Nanobody variants against a Microvirga DUF3168 protein

The starting design is a nanobody (VHH) modelled with all three CDRs against a DUF3168 domain-containing protein from Microvirga. Every structure and binding outcome here is computed, not measured.

Target sequence: MSDPSLALQGAIVAALKALGTPAGANVFDRVPDSNPFPRITVGGGQSVPVDEDCYEGTESTIQIDAWSREVGFPQVKQIASAIRARFHNGDLTLSGHTLELMKIETIAYERDSDGLTSRARIQLRALTQPKD

Starting nanobody: QVQLQESGGGLVQTGGSLRLSCKASGRSFDNFAMAWSRQAPGKQREFVASISWNGRITYYSGSVKGRFTVSRDNAKETVYLQMNDLKPEDSAVYYCAAKDSLRGSTNLDLYDYWGRGTQVTVSS

Co-folded model of the target and the binder:
Amino acid sequence: MSDPSLALQGAIVAALKALGTPAGANVFDRVPDSNPFPRITVGGGQSVPVDEDCYEGTESTIQIDAWSREVGFPQVKQIASAIRARFHNGDLTLSGHTLELMKIETIAYERDSDGLTSRARIQLRALTQPKD
Amino acid sequence: QVQLQESGGGLVQTGGSLRLSCKASGRSFDNFAMAWSRQAPGKQREFVASISWNGRITYYSGSVKGRFTVSRDNAKETVYLQMNDLKPEDSAVYYCAAKDSLRGSTNLDLYDYWGRGTQVTVSS
Repeated sequence: MSDPSLALQGAIVAALKALGTPAGANVFDRVPDSNPFPRITVGGGQSVPVDEDCYEGTESTIQIDAWSREVGFPQVKQIASAIRARFHNGDLTLSGHTLELMKIETIAYERDSDGLTSRARIQLRALTQPKD
Repeated sequence: QVQLQESGGGLVQTGGSLRLSCKASGRSFDNFAMAWSRQAPGKQREFVASISWNGRITYYSGSVKGRFTVSRDNAKETVYLQMNDLKPEDSAVYYCAAKDSLRGSTNLDLYDYWGRGTQVTVSS
């Protein structure tokens, strides 16, 4: 399977689980019924081809969210800071693809509608090429 | 939402060197890939060099490859063009440009923000 989106999501989830944030192993693409806090979710993304200048690659945008029910924003900011430190200008090993460039584009903090949950919304951008 | 200002142009003899700078102001410079272009009187604007958001990927036109080097310092919000072994045909107004992407492009139409230019004149 040459889909860069699948390889990116798998590598991002593995890197997040290994990161040692307060979320620990609570890294999901679909939140389990137990609804644990704190947690990290890796959401849907968008991938577009970059076929110019004799270059053949894919640019992807992936949303990562951190969630906390501790008072205020300090815990989600701690998690988001660790995520940024790991991924901004960082590296990943991808199945079937090579990572060329990666950055954290934005981090936004918000309180959920329930008034109890803090969220960090993180946008990641990556440029990849298929191997072989 | 970025403003670009070039500097470092001037008069130089054939074989000489100049270093152009392009200072950015406004929103996060590190969101942008950057390019240099040039335009001589009576000619169309041409691509000179480009550099990715983090400096790792560069492209050069064939006419300048080996003589010009593009670089950037994101902490200073500045992109540079080191021009060595200058020739009279390098005389032009040099412009810097910015594109909201990870990787730059040789297609100047894809760049959204442009500086006002700096004159480089190479005498024989």

Numbering is sequential along each chain rather than by an antibody scheme. In CDR1, Asp30 and Asn31 hydrogen-bond to target Lys103. In CDR2, Trp53 rests on target His88, Asn89 and Lys103, Asn54 and Arg56 hydrogen-bond to target Asn89, and Arg56 and Ile57 lie against target Leu101. CDR3 sets Leu102 on the target's strands, while its Arg103, Ser105 and Thr106 meet the acidic loop at target Glu52 and Asp53.

All swaps are in the binder. Each mutant is built on and compared with the reference, the best design so far.

1. Asn54Phe lowers predicted affinity. Binder Asn54 hydrogen-bonds to target Asn89, which a phenyl ring cannot do. The mutant has no reliable pose, so blaming that lost bond is an inference.

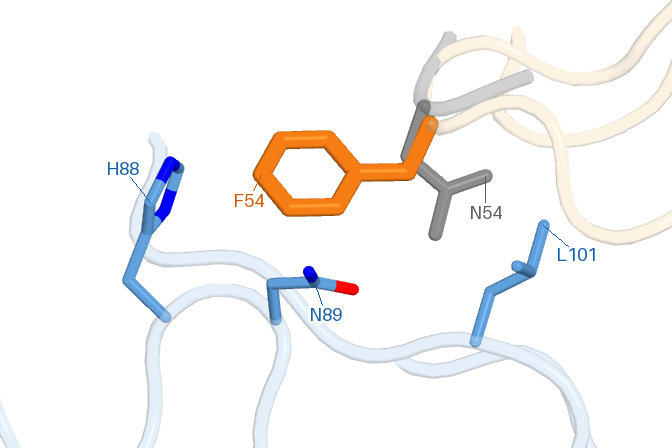
Asn54Phe beside target His88, Asn89 and Leu101, with the old side chain gray, the new one orange and target residues blue. Only one of the repeated predictions is pictured each time, with dashes for its possible hydrogen bonds; a bond that most other predictions lack is treated as absent in the text.

2. Asp30Asn + Tyr59Lys + Leu102His + Asn107Tyr is a far poorer predicted binder and cannot be placed with confidence. Binder Tyr59 and Asn107 only graze the target, and Asp30 bonds through its backbone. Leu102, however, nestles among target Glu59, Leu101, Lys103, Arg125, Ala126 and Leu127. A polar histidine may suit this largely greasy seat badly, though the swap is not isolated.

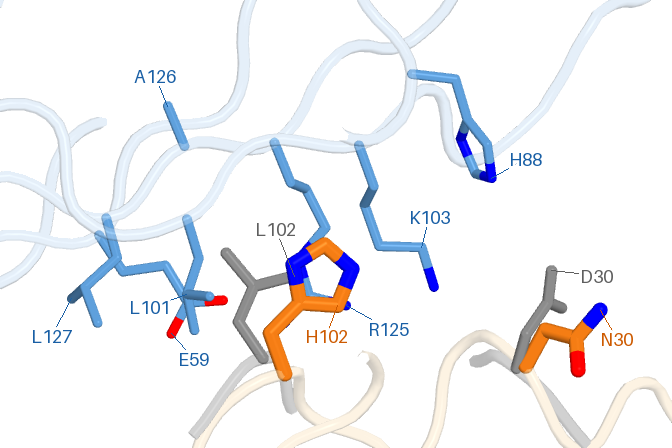
Leu102His and Asp30Asn overlaid on the reference pose, near target Glu59, Lys103 and Leu127.

3. With Asn31Tyr + Ser105Tyr + Thr106Arg, the modelled interaction gets much weaker. Three small side chains that hydrogen-bond to target Lys103, Glu52 and Asp53, respectively, all become bulky. No dependable pose emerges to show which change matters.

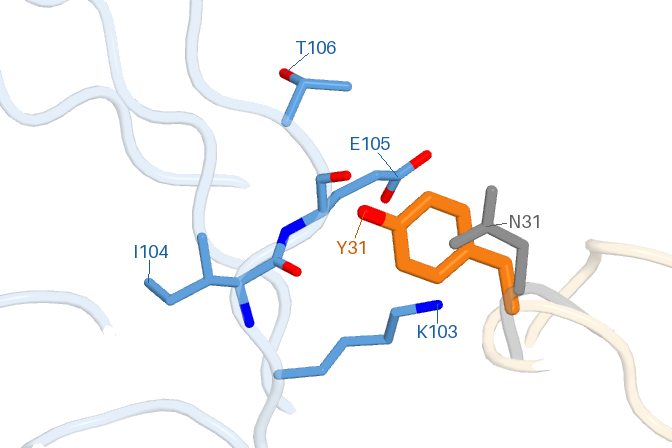
Asn31Tyr overlaid on the reference pose, beside target Lys103 and Glu105.

4. Thr106Arg alone leaves predicted affinity about level. The threonine packs against and hydrogen-bonds to target Asp53, whereas the arginine hardly reaches it. Those contacts appear dispensable, although a positive charge near the acidic loop might offset their loss.

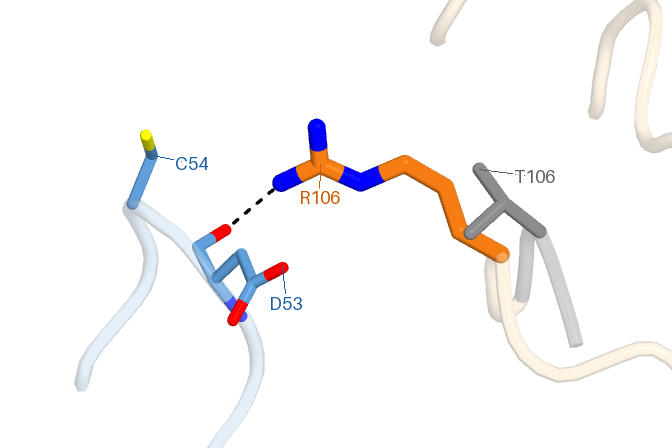
Thr106Arg next to target Asp53 and Cys54.

5. Asn31Gln + Leu102Tyr + Arg103Tyr is expected to reduce affinity sharply, and its placement is uncertain. It alters the hydrogen-bond partner of target Lys103, puts a large ring in the leucine's seat and removes the salt bridge from binder Arg103 to target Glu52. Any of these could contribute.

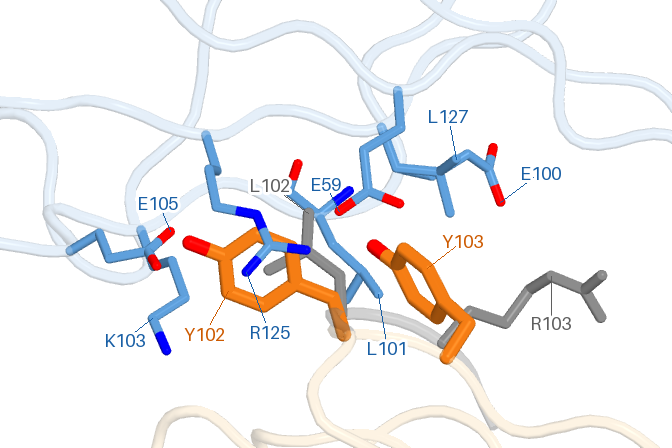
Leu102Tyr and Arg103Tyr overlaid on the reference pose, near target Glu59, Arg125 and Leu127.

6. Asn31Tyr makes little difference to predicted affinity. The hydrogen bond to target Lys103 gives way to ring packing on the same residue, apparently an even trade. With two of its swaps tolerated singly, mutant 3's drop points to Ser105Tyr in that setting or to the combination.

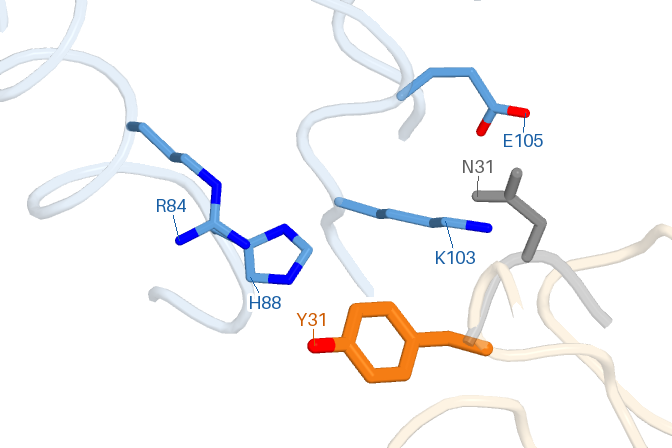
Asn31Tyr with target His88, Lys103 and Glu105.

7. Predicted affinity falls steeply with Asp30Asn + Ile57Val + Leu102Arg, and no convincing pose remains. Valine shortens the side chain resting on target Leu101, while arginine brings a positive charge between target Lys103 and Arg125. Repulsion there is plausible, but the other swaps may share responsibility.

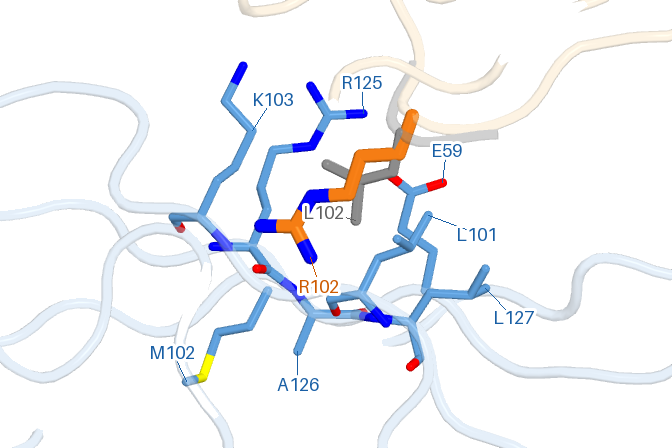
Leu102Arg overlaid on the reference pose, among target Lys103, Arg125 and Leu127.

8. Trp53Asn is a much poorer predicted binder. The tryptophan's broad ring covers target His88, Asn89 and Lys103, a surface asparagine is too small to span. Since this one swap leaves the pose unresolved, the ring probably serves as an anchor.

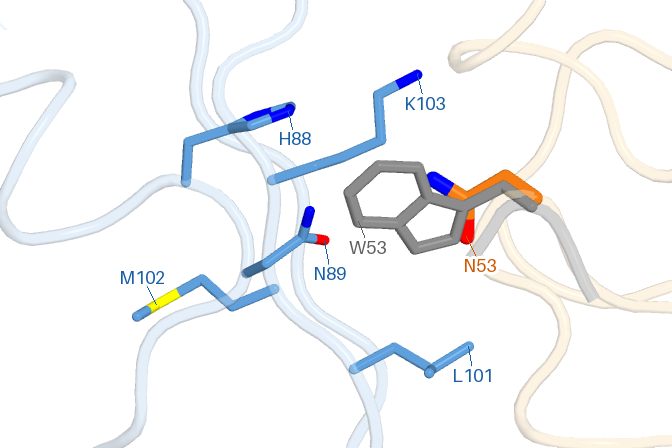
Trp53Asn facing target His88, Asn89 and Lys103.

9. Asn31Tyr + Arg103His + Thr106Arg raises predicted affinity and becomes the reference. Binder Tyr31 packs on target Lys103 and Glu105, with backbone-mediated hydrogen bonds to both. Binder His103 gives up the arginine's salt bridge to target Glu52 and its packing on Tyr55, lying instead on target Val50 and Leu127. Binder Arg106 has no lasting contact, while Ser101 gains a hydrogen bond to target Glu59. A compact ring may fit this hydrophobic patch well, but Arg103His is never tested alone.

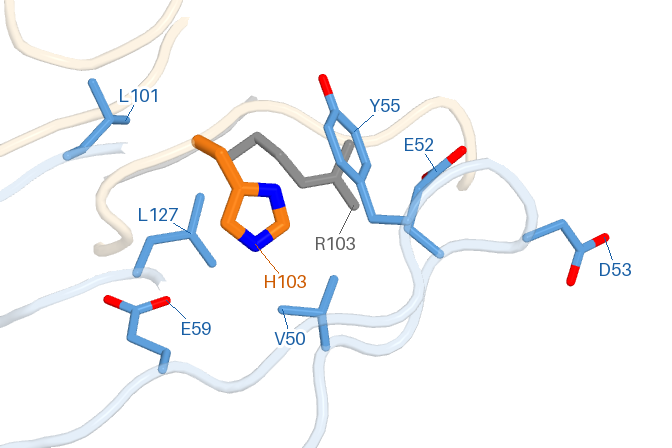
Arg103His near target Val50, Glu52, Tyr55 and Leu127.

10. The modelled interaction gets weaker with Asp100His. The aspartate sits close to the like charge of target Glu105, but holds target Arg125 by a salt bridge and a backbone hydrogen bond. Histidine packs on and hydrogen-bonds to Glu105 while losing Arg125, and binder Arg106 picks up target Asp53. Losing Arg125 seems to outweigh these gains.

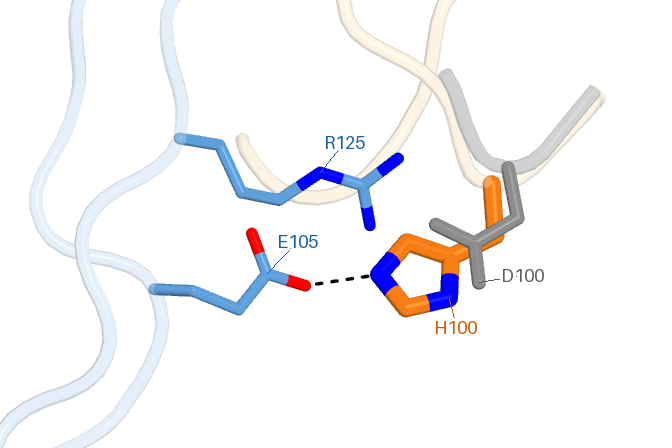
Asp100His with target Glu105 and Arg125.

11. Arg56Lys + Asp100His + Gly104Pro + Ser105Tyr is expected to enhance affinity greatly, and all four swaps are carried forward. Binder His100 now packs on and hydrogen-bonds to both target Glu105 and Arg125. Binder Tyr105 trades serine's hydrogen bond to target Glu52 for packing along Val50, Asp51 and Glu52. That glutamate also gains a salt bridge from binder Arg106 and a backbone hydrogen bond from Asn107.

Binder Lys56 stays on target Leu101 but drops the bonds to Asn89. Hydrogen bonds from the binder's Tyr31 backbone to target Lys103 and from binder Ser101 to target Glu59 also go. Pro104 has no steady contact but may stiffen CDR3. No single swap can be credited, and because His100 and Tyr105 each appear in poorer predicted binders earlier, their value probably depends on their neighbours.

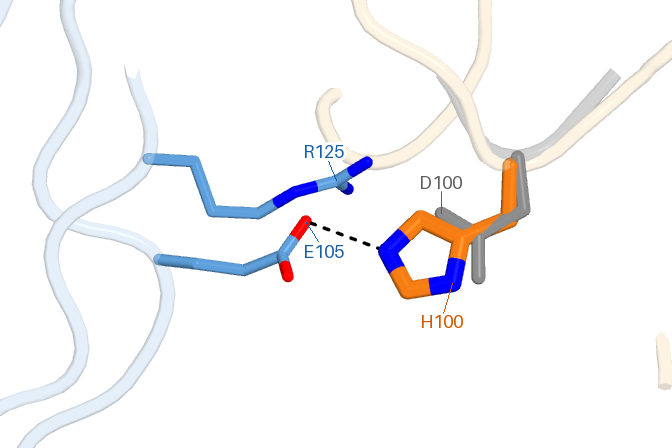
Asp100His in the four-swap mutant, with target Glu105 and Arg125.

12. Predicted affinity rises with Leu110Arg, which joins the reference. The leucine only brushes target Asp51, whereas the arginine forms a salt bridge with it. A long, positive side chain evidently suits this edge of the acidic loop.

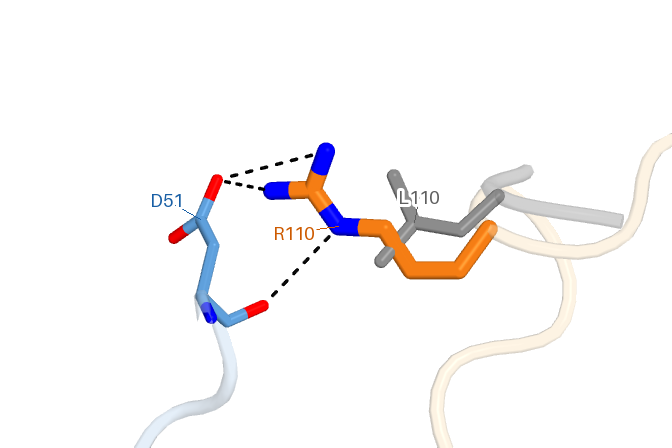
Leu110Arg beside target Asp51.

13. Leu102Met is about as good a predicted binder as the reference, which keeps leucine. Methionine retains the leucine's contacts and also reaches target Leu101 and Met102, while binder His103 loses a backbone hydrogen bond to target Glu59. The site seems to accept either flexible or branched aliphatic bulk.

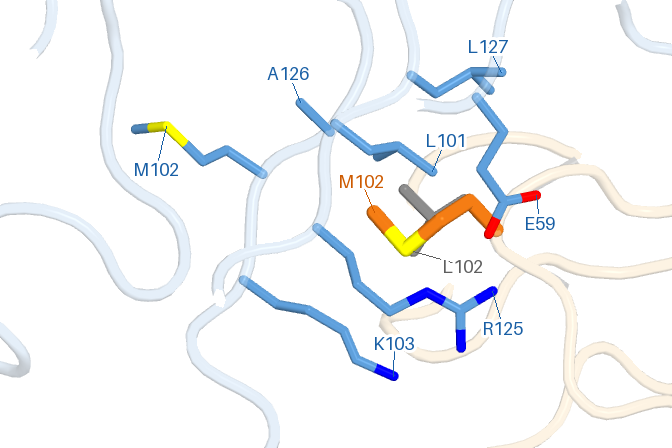
Leu102Met among target Glu59, Leu101, Lys103, Arg125 and Leu127.

14. His100Lys + His103Arg + Tyr105Ser brings a large fall in predicted affinity. Binder Lys100 lets go of target Glu105 and Arg125. Binder Arg103 keeps target Tyr55 and Leu127 but loses Val50 and Glu59, and Ser105 replaces ring packing on the acidic loop with hydrogen bonds to target Glu52 and Asp53. Binder Leu102 and Arg106 also lose some packing. New salt bridges, from binder Asp30 to target Lys103 and binder Lys99 to target Glu52, do not compensate, suggesting that close fit matters more here than extra charge pairs.

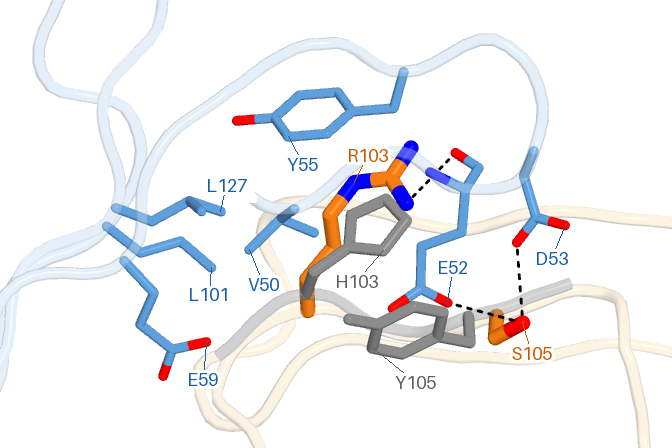
His103Arg and Tyr105Ser near target Val50, Glu52, Asp53 and Tyr55.

15. Tyr31Lys + Trp53Gln + Asn54His + His103Arg makes the modelled interaction far weaker, with no trustworthy pose. It removes rings that pack on target Glu105, His88 and Val50, and changes the partner of target Asn89. Given mutant 8, losing the tryptophan could be enough.

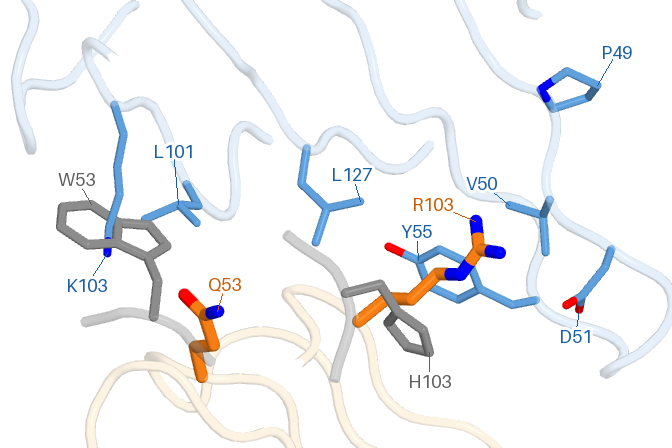
His103Arg and Trp53Gln overlaid with target Val50, Tyr55, Lys103 and Leu127.

16. Ser52His + Tyr59Phe + Arg106Gly is expected to reduce affinity heavily, and the model cannot settle on a pose. Binder Ser52 and Tyr59 only skim target Leu101 and Tyr55, but glycine removes Arg106's salt bridge and packing with target Glu52. That loss, a looser CDR3 or crowding by histidine could each be responsible.

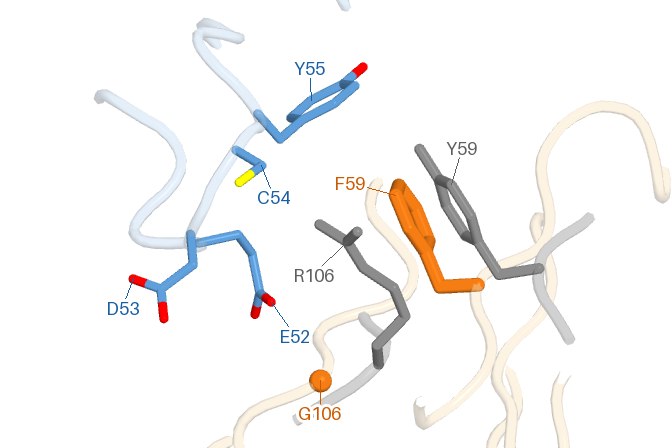
Arg106Gly and Tyr59Phe near target Glu52, Asp53 and Tyr55.

17. Lys56Ser leaves predicted affinity essentially unchanged, so lysine stays. Serine scarcely reaches target Leu101, on which the lysine packs, suggesting that this contact adds little.

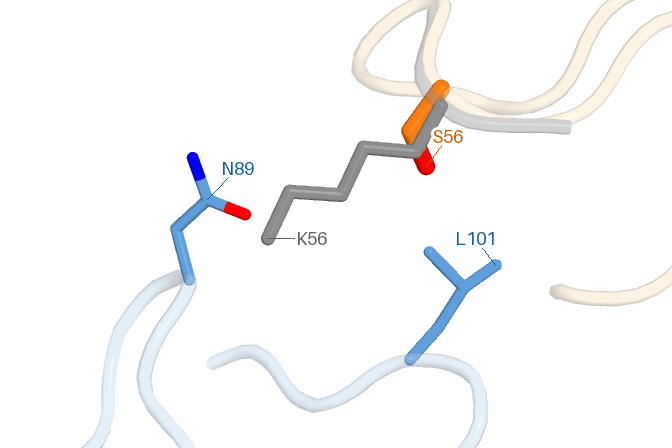
Lys56Ser beside target Asn89 and Leu101.

The best design overall is mutant 12, a far better predicted binder than the start, with a confidently modelled interface. It carries Asn31Tyr + Arg56Lys + Asp100His + Arg103His + Gly104Pro + Ser105Tyr + Thr106Arg + Leu110Arg.

Final nanobody: QVQLQESGGGLVQTGGSLRLSCKASGRSFDYFAMAWSRQAPGKQREFVASISWNGKITYYSGSVKGRFTVSRDNAKETVYLQMNDLKPEDSAVYYCAAKHSLHPYRNLDRYDYWGRGTQVTVSS

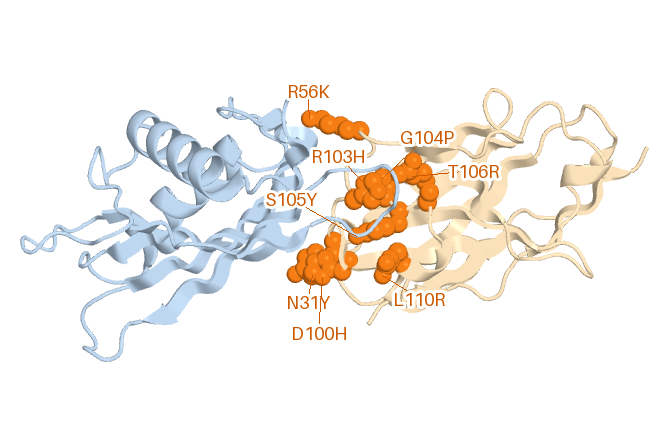
The whole final complex, with the target pale blue, the binder pale orange and side chains that differ from the start as orange spheres.

Against this target, the predictions favor a broad ring at binder position 53 over target His88, Asn89 and Lys103, with Asn54 bonding to target Asn89. At binder position 102 they favor leucine or methionine against the strands around target Ala126 and Leu127. Along the acidic loop, they favor packing from binder His103 and Tyr105, with Arg106 and Arg110 pairing with target Glu52 and Asp51. Of these four, only Arg110 shows a gain by itself. Binder His100 is favored in the remodelled CDR3, where it engages both target Glu105 and Arg125, while binder positions 31 and 56 allow some latitude.

The predictions argue against shrinking binder Trp53 or putting phenylalanine at 54. On evidence from combined swaps only, they also discourage polar, charged or aromatic residues at 102, and trading CDR3's rings for lysine, arginine and serine.